Nanobody design against a bacterial DUF6972 domain-containing protein

The target is a bacterial protein containing DUF6972, a domain of unknown function.

Target sequence: MAYELKHIPKSIEGTPAAERLITREGAAHVFPDMATLARVENAIFEGGQFTGAIVRGGTVTERFGMMFKTPIGYRIAADGSRIPLYYGEAKISANGPYHVMPRIGPAR

Starting nanobody (VHH): QVQLAESGGGLVQPGGSLRLSCSASGGFDFKGRAGWYRQAPGKQRELVASILSRKNPITNYADSVKGRFTISRDNVEKRVYLEMNNLKPEDTAVYYCNAVGSRTQYWGQGTQVTVSS

The target site spanned a helical face (Leu37, Glu41, Phe45), neighboring strands (Phe50, Glu62, Phe64, Ile92) and a loop running from Ala94 to Tyr98. Numbering is sequential along each chain rather than by an antibody scheme. All structures and binding changes came from a prediction model, and none was measured. Mutations were always in the binder, and each mutant was made from the current lead, initially the starting nanobody.

Mutant 1. L52I+S102V altered Leu52 in CDR2, which lay against target Phe45 and Phe64, and Ser102 in CDR3, whose backbone hydrogen-bonded to target Glu41. Predicted binding moved sharply downward, and the lead stayed. The model could not place the mutant reliably. Both replacements branch close to the backbone, which may have strained the loops.

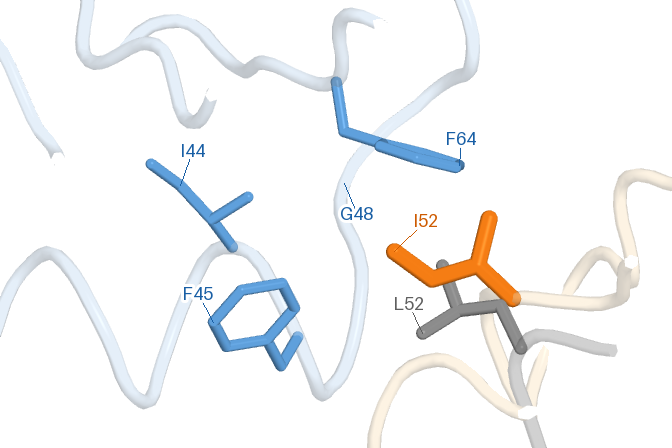
L52I beside target Ile44, Phe45 and Phe64, with the old side chain gray, the new one orange and target residues blue. In every panel, a dashed line is a polar contact in that particular model; the text counts only contacts that most of the models share.

Mutant 2. S50G+R103S changed CDR2 Ser50, hydrogen-bonded to target Glu62, and CDR3 Arg103, which touched target Leu37, salt-bridged to Glu41 and made backbone bonds to Glu41 and Tyr98. The pair was predicted to fall far short of the lead. No dependable complex emerged. Losing a hydroxyl and a long side chain probably left both patches undersupplied.

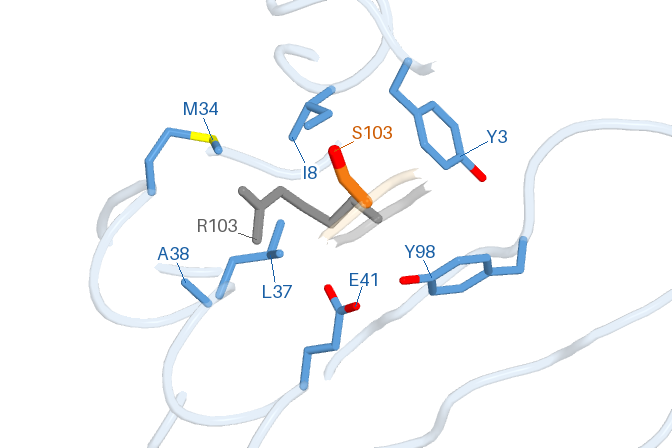
R103S, overlaid on the lead's pose, near target Leu37, Glu41 and Tyr98.

Mutant 3. G32Y+V100K+R103G+T104R replaced Arg103 along with CDR1 Gly32, which grazed target Phe45; Val100, nestled among target Phe45, Ile92 and Tyr98; and Thr104, backbone-bonded to target Tyr98. The change hurt predicted binding badly. Its docking was uncertain. Putting a charged lysine in a hydrophobic pocket was one plausible cause among the four.

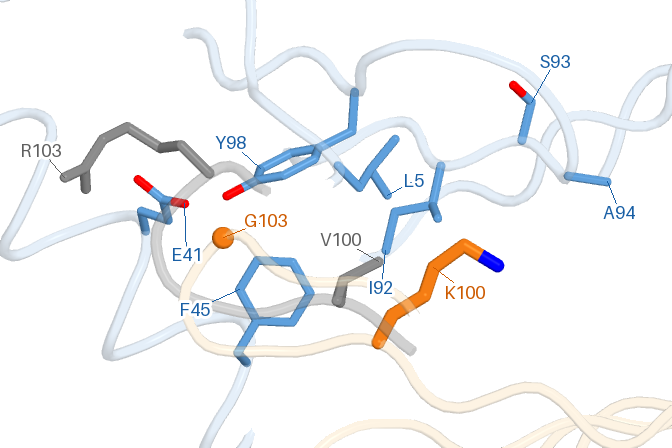
R103G and V100K near target Glu41, Phe45, Ile92 and Tyr98.

Mutant 4. R33N+I58R changed CDR1 Arg33, which salt-bridged to target Glu62 and covered Phe64 and Ile92, and CDR2 Ile58, which rested on target Gln49. The computed verdict was strongly unfavorable. No trustworthy binding mode was found. Asparagine was probably too short and polar to span the patch that arginine had covered.

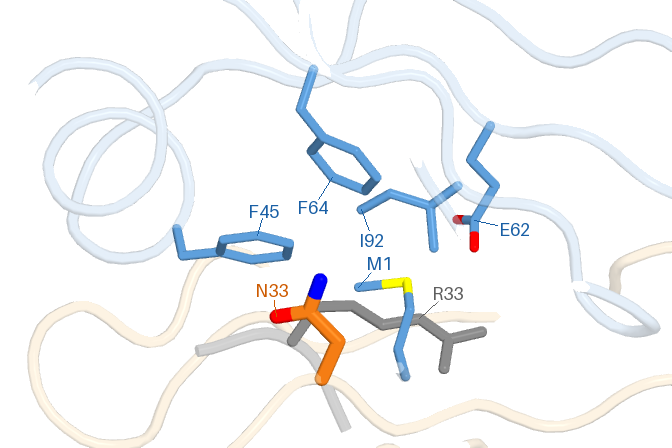
R33N near target Glu62, Phe64 and Ile92.

Mutant 5. V100Y+R103V+Q105L+Y106I rewrote CDR3 at pocket-filling Val100, at Arg103 on the target helix, at Gln105, bonded to the backbone of target Ser93 and Gly96, and at Tyr106, which had no lasting contact. In short, much worse binding was expected. The model settled on no clear arrangement. Tyrosine may have overfilled the pocket, though no mutation was tested alone.

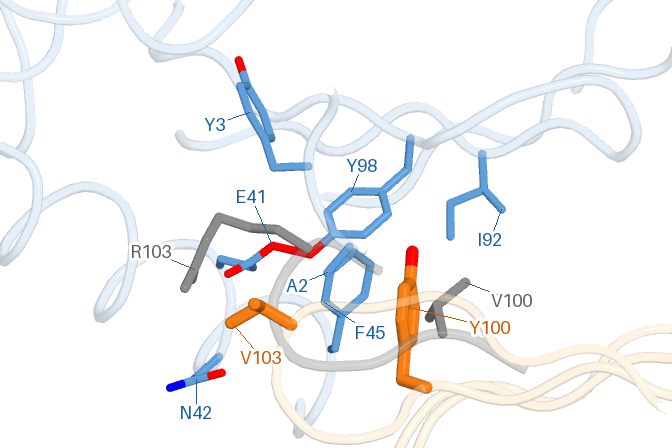
R103V and V100Y near target Glu41, Phe45, Ile92 and Tyr98.

Mutant 6. L52F+R54K+I58M changed three CDR2 residues: Leu52 on target Phe45 and Phe64, Arg54 bonded to the backbone of target Gly47 and Gly48, and Ile58 on target Gln49. Per the model, binding moved upward, and this became the current lead. Phe52 extended its packing to target Ile44, Gly48 and Gln49, Met58 additionally reached target Phe50, and Lys54 paired backbones with target Phe45. Binder Ser53, Asn60 and Ser102 also gained hydrogen bonds. Broader coverage likely helped, but the credit could not be divided.

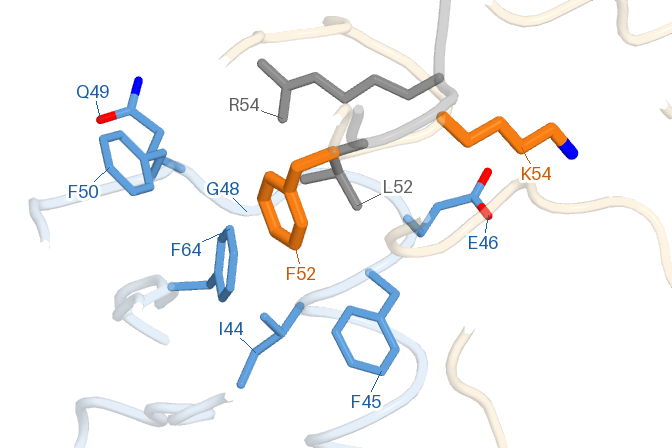
L52F and R54K near target Ile44, Phe45, Gln49 and Phe64.

Mutant 7. G32Y+V100I+R103L altered Gly32 at the edge of target Phe45, Val100 in its pocket and Arg103, the partner of target Glu41. The set underperformed the lead in the prediction and was dropped. Tyr32 bonded to target Asn42 and lay against Phe45 and Glu46, Ile100 kept the pocket contacts, and Leu103 traded the salt bridge for packing on target Ala38 and Glu41. Binder Arg33 lost target Phe64, and Ser102 lost its backbone bonds, so the bulky tyrosine may have displaced its neighbors.

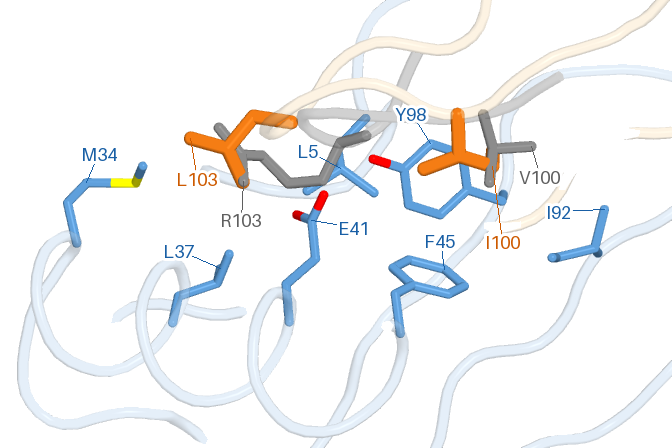
R103L and V100I near target Leu37, Glu41, Phe45 and Tyr98.

Mutant 8. S50E+G101N+Y106F replaced Ser50, bonded to target Glu62; Gly101, backbone-bonded to target Tyr98; and Tyr106, now resting on target Tyr3. The change was very damaging to modelled binding. The complex could not be predicted with confidence. A glutamate facing target Glu62 would probably be repelled.

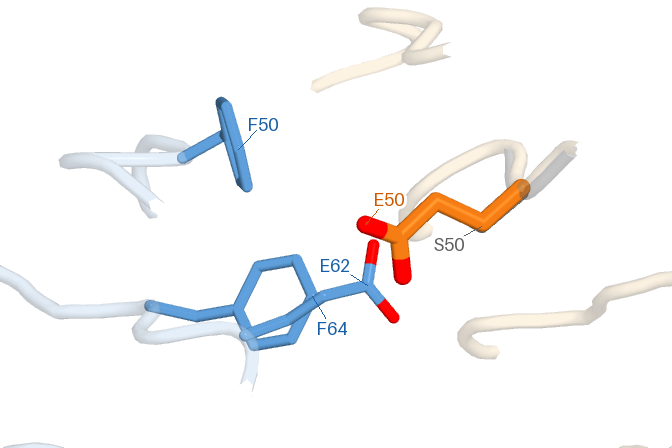
S50E, overlaid on the lead's pose, near target Phe50, Glu62 and Phe64.

Mutant 9. G32D+R33N+S53A+T104V changed Gly32 beside target Phe45, Arg33 across target Glu62, Phe64 and Ile92, Ser53 bonded to the backbone of target Glu46, and Thr104 against target Lys6. The predicted effect was highly unfavorable. Placement was again unreliable. R33N recurred from mutant 4, consistent with a need for a larger side chain there.

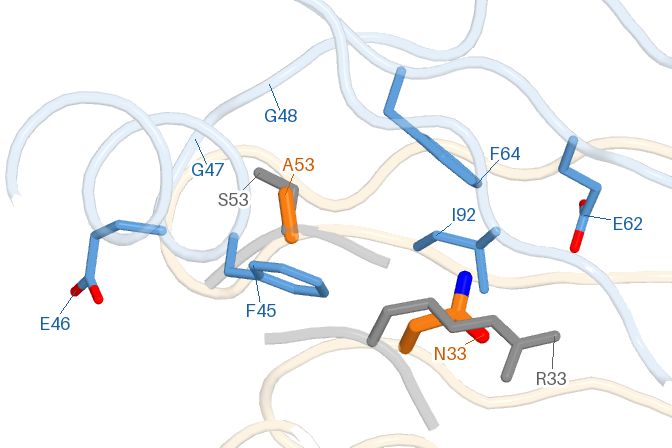
R33N and S53A near target Glu46, Glu62, Phe64 and Ile92.

Mutant 10. K54V+S102V altered two residues that bonded through their backbones, Lys54 to target Phe45 and Ser102 to target Glu41 and Tyr98. The forecast was far weaker binding, so the lead stood. Val54 bonded to the backbone of target Glu46, while Val102 only brushed Glu41. Binder Arg103 gained target Leu5 but stopped packing against Leu37 and Tyr98, suggesting that valine had shifted CDR3.

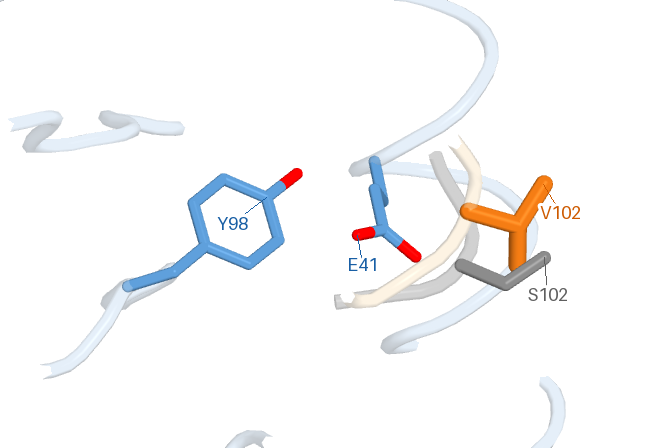
S102V near target Glu41 and Tyr98.

Mutant 11. F52H+S53Q+K54H+R103V replaced Phe52 on the target's Phe45 and Phe64 patch, Ser53 and Lys54 along the backbone of target Glu46 and Phe45, and Arg103 at target Glu41. Computed binding dropped steeply relative to the lead. No credible docking resulted. Polar histidine may have suited the hydrophobic patch poorly, although R103V had also featured in mutant 5.

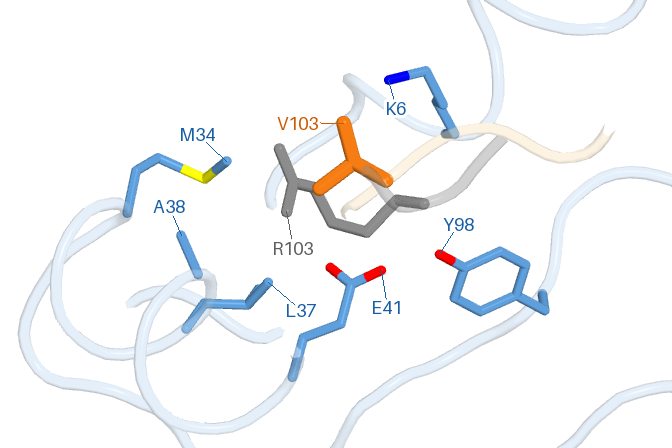
R103V, overlaid on the lead's pose, near target Leu37, Ala38, Glu41 and Tyr98.

Mutant 12. K31L+R33Y+V100I+R103L changed CDR1 Lys31, which skimmed target Phe45, pocket residue Val100, and Arg33 and Arg103, salt-bridged to target Glu62 and Glu41 respectively. The set was predicted to outperform the lead and replaced it. Tyr33 hydrogen-bonded to target Glu62 while covering Phe45, Phe64 and Ile92. Leu103 lay on target Ala38 and Glu41 and paired backbones with His7, while Leu31 and Ile100 kept their predecessors' contacts. Neither salt bridge was therefore essential. Since mutant 7 shared V100I+R103L, the difference lay in CDR1, plausibly in Tyr33 combining a ring with a hydroxyl, or in keeping Gly32.

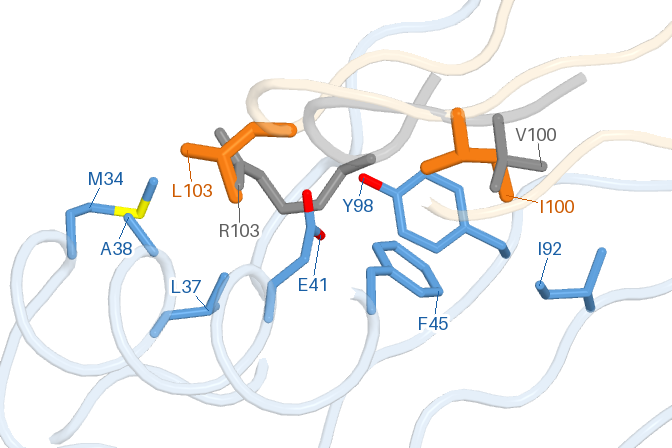
R103L and V100I near target Leu37, Ala38, Glu41, Phe45 and Tyr98.

Mutant 13. A34L+F52L changed CDR1 Ala34, which had no persistent target contact, and Phe52, spread over target Ile44, Phe45, Gly48, Gln49 and Phe64. The change helped predicted binding and was carried forward. Leu34 made no steady contact either, and Leu52 touched just target Phe45 and Phe64. Binder Lys54 and Lys55 lost backbone bonds, but Ser53 gained one to target Phe45, Ser102 gained one to Glu41, and Leu103 reached Leu37. These contacts did not clearly explain the gain; Leu34 may have acted within the nanobody.

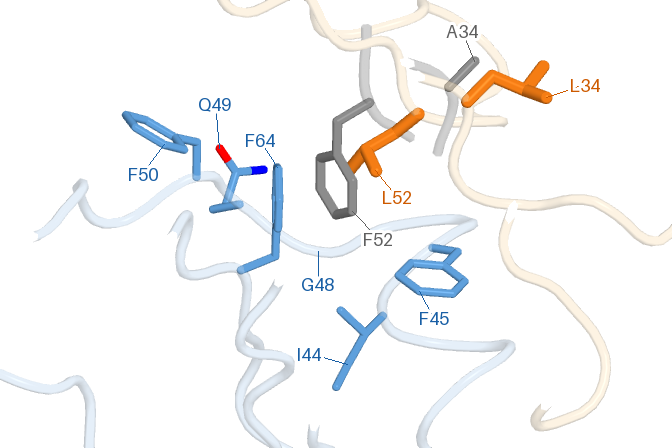
F52L and A34L, with target Ile44, Phe45, Gln49 and Phe64.

Mutant 14. Y33R+S50A+L52I+S53D altered Tyr33 and Ser50, both bonded to target Glu62, Leu52 on target Phe45 and Phe64, and Ser53, backbone-paired with target Phe45. The model's call was strongly unfavorable. Arg33 restored the salt bridge but lost target Phe64, Ala50 lost its hydrogen bond, and Ile52 kept the same partners. Asp53 sat against target Glu46, where like charges probably added to the cost.

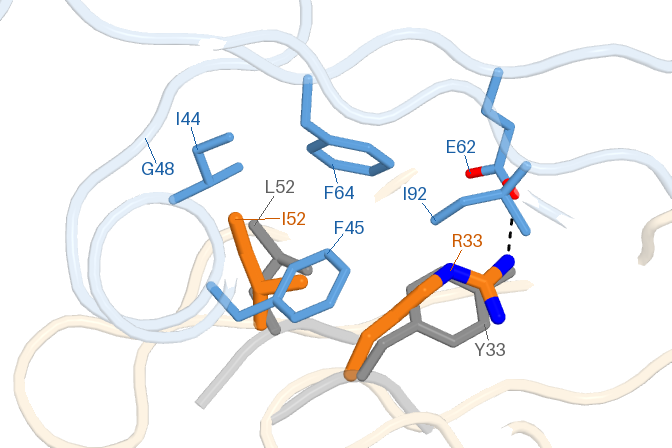
Y33R and L52I near target Phe45, Glu62, Phe64 and Ile92.

Mutant 15. S53T+G101A+S102P changed Ser53 and Ser102, backbone-bonded to target Phe45 and Glu41 respectively, and Gly101, in slight contact with target Glu41. Put briefly, binding was likely much worse by the model's estimate. Ala101 gained a backbone bond to target Tyr98, but Thr53 and Pro102 lost theirs, and Leu103 stopped packing on target Glu41. Proline lacks a backbone NH and restricts loop shape, which may have contributed.

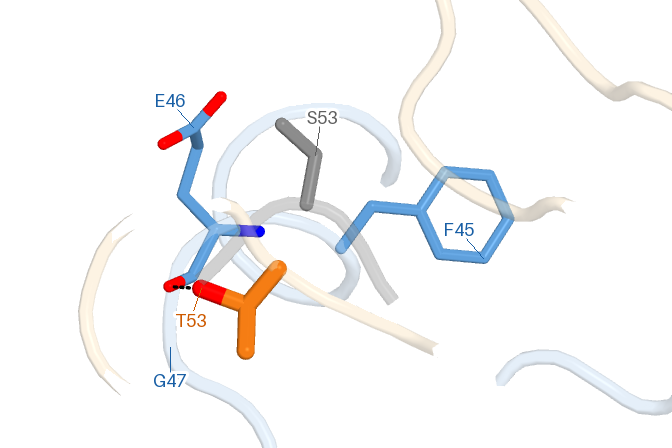
S53T near target Phe45, Glu46 and Gly47.

Mutant 16. Y33W+S53R enlarged Tyr33, which covered target Phe45, Glu62, Phe64 and Ile92, and Ser53, backbone-paired with target Phe45. Predicted binding moved far downward, and the lead was kept. Trp33 retained most contacts, while Arg53 gave up the backbone pairing for bonds to target Gly48 and Gln49. Framework Arg45 lost its bonds to target Ala94 and Asn95, so the extra bulk may have tilted the nanobody.

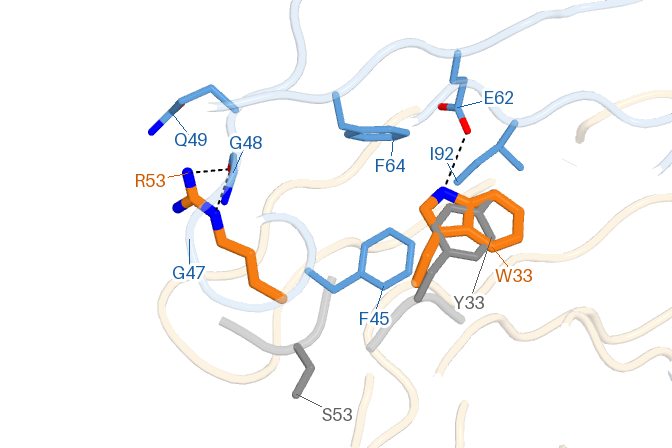
Y33W and S53R near target Phe45, Gln49, Glu62 and Phe64.

The best design was mutant 13, predicted to bind far better than the start, with a confidently modelled interface. It carried K31L+R33Y+A34L+R54K+I58M+V100I+R103L, with position 52 back at leucine.

Final sequence: QVQLAESGGGLVQPGGSLRLSCSASGGFDFLGYLGWYRQAPGKQRELVASILSKKNPMTNYADSVKGRFTISRDNVEKRVYLEMNNLKPEDTAVYYCNAIGSLTQYWGQGTQVTVSS

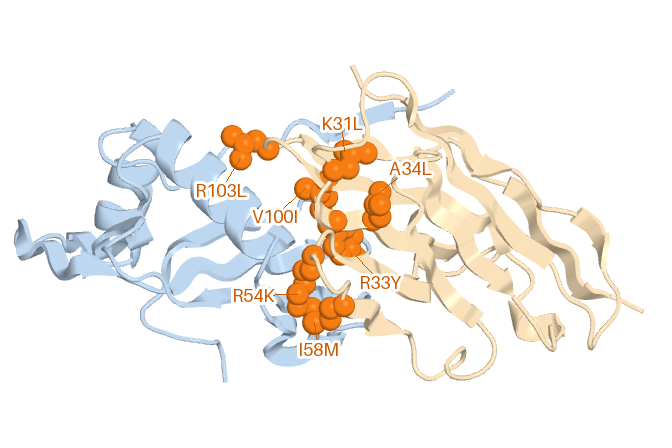
The final complex, with the target pale blue, the binder pale orange and side chains that differ from the start as orange spheres.

The predictions favored covering the target's hydrophobic patch of Phe45, Phe64, Ile92 and Tyr98 with binder Tyr33, leucine or phenylalanine at 52, and isoleucine or valine at 100. Target Glu62 was well served by neutral hydrogen-bond donors, binder Tyr33, Ser50 and Asn60. Binder Met58 suited target Gln49 and Phe50, and Leu103 suited the helix at Leu37, Ala38 and Glu41. Small serines at binder 53 and 102 preserved backbone bonds, while framework Arg45 and Trp107 engaged target Ala94 and Tyr3.

The predictions disfavored sets that put acids at binder 50 or 53 opposite target glutamates, lysine or tyrosine at 100, asparagine or tryptophan at 33, isoleucine or histidine at 52, or valine or proline at 102. Designs that replaced Gly32 also ranked lower. Because every mutant combined several mutations, these preferences remain inferences.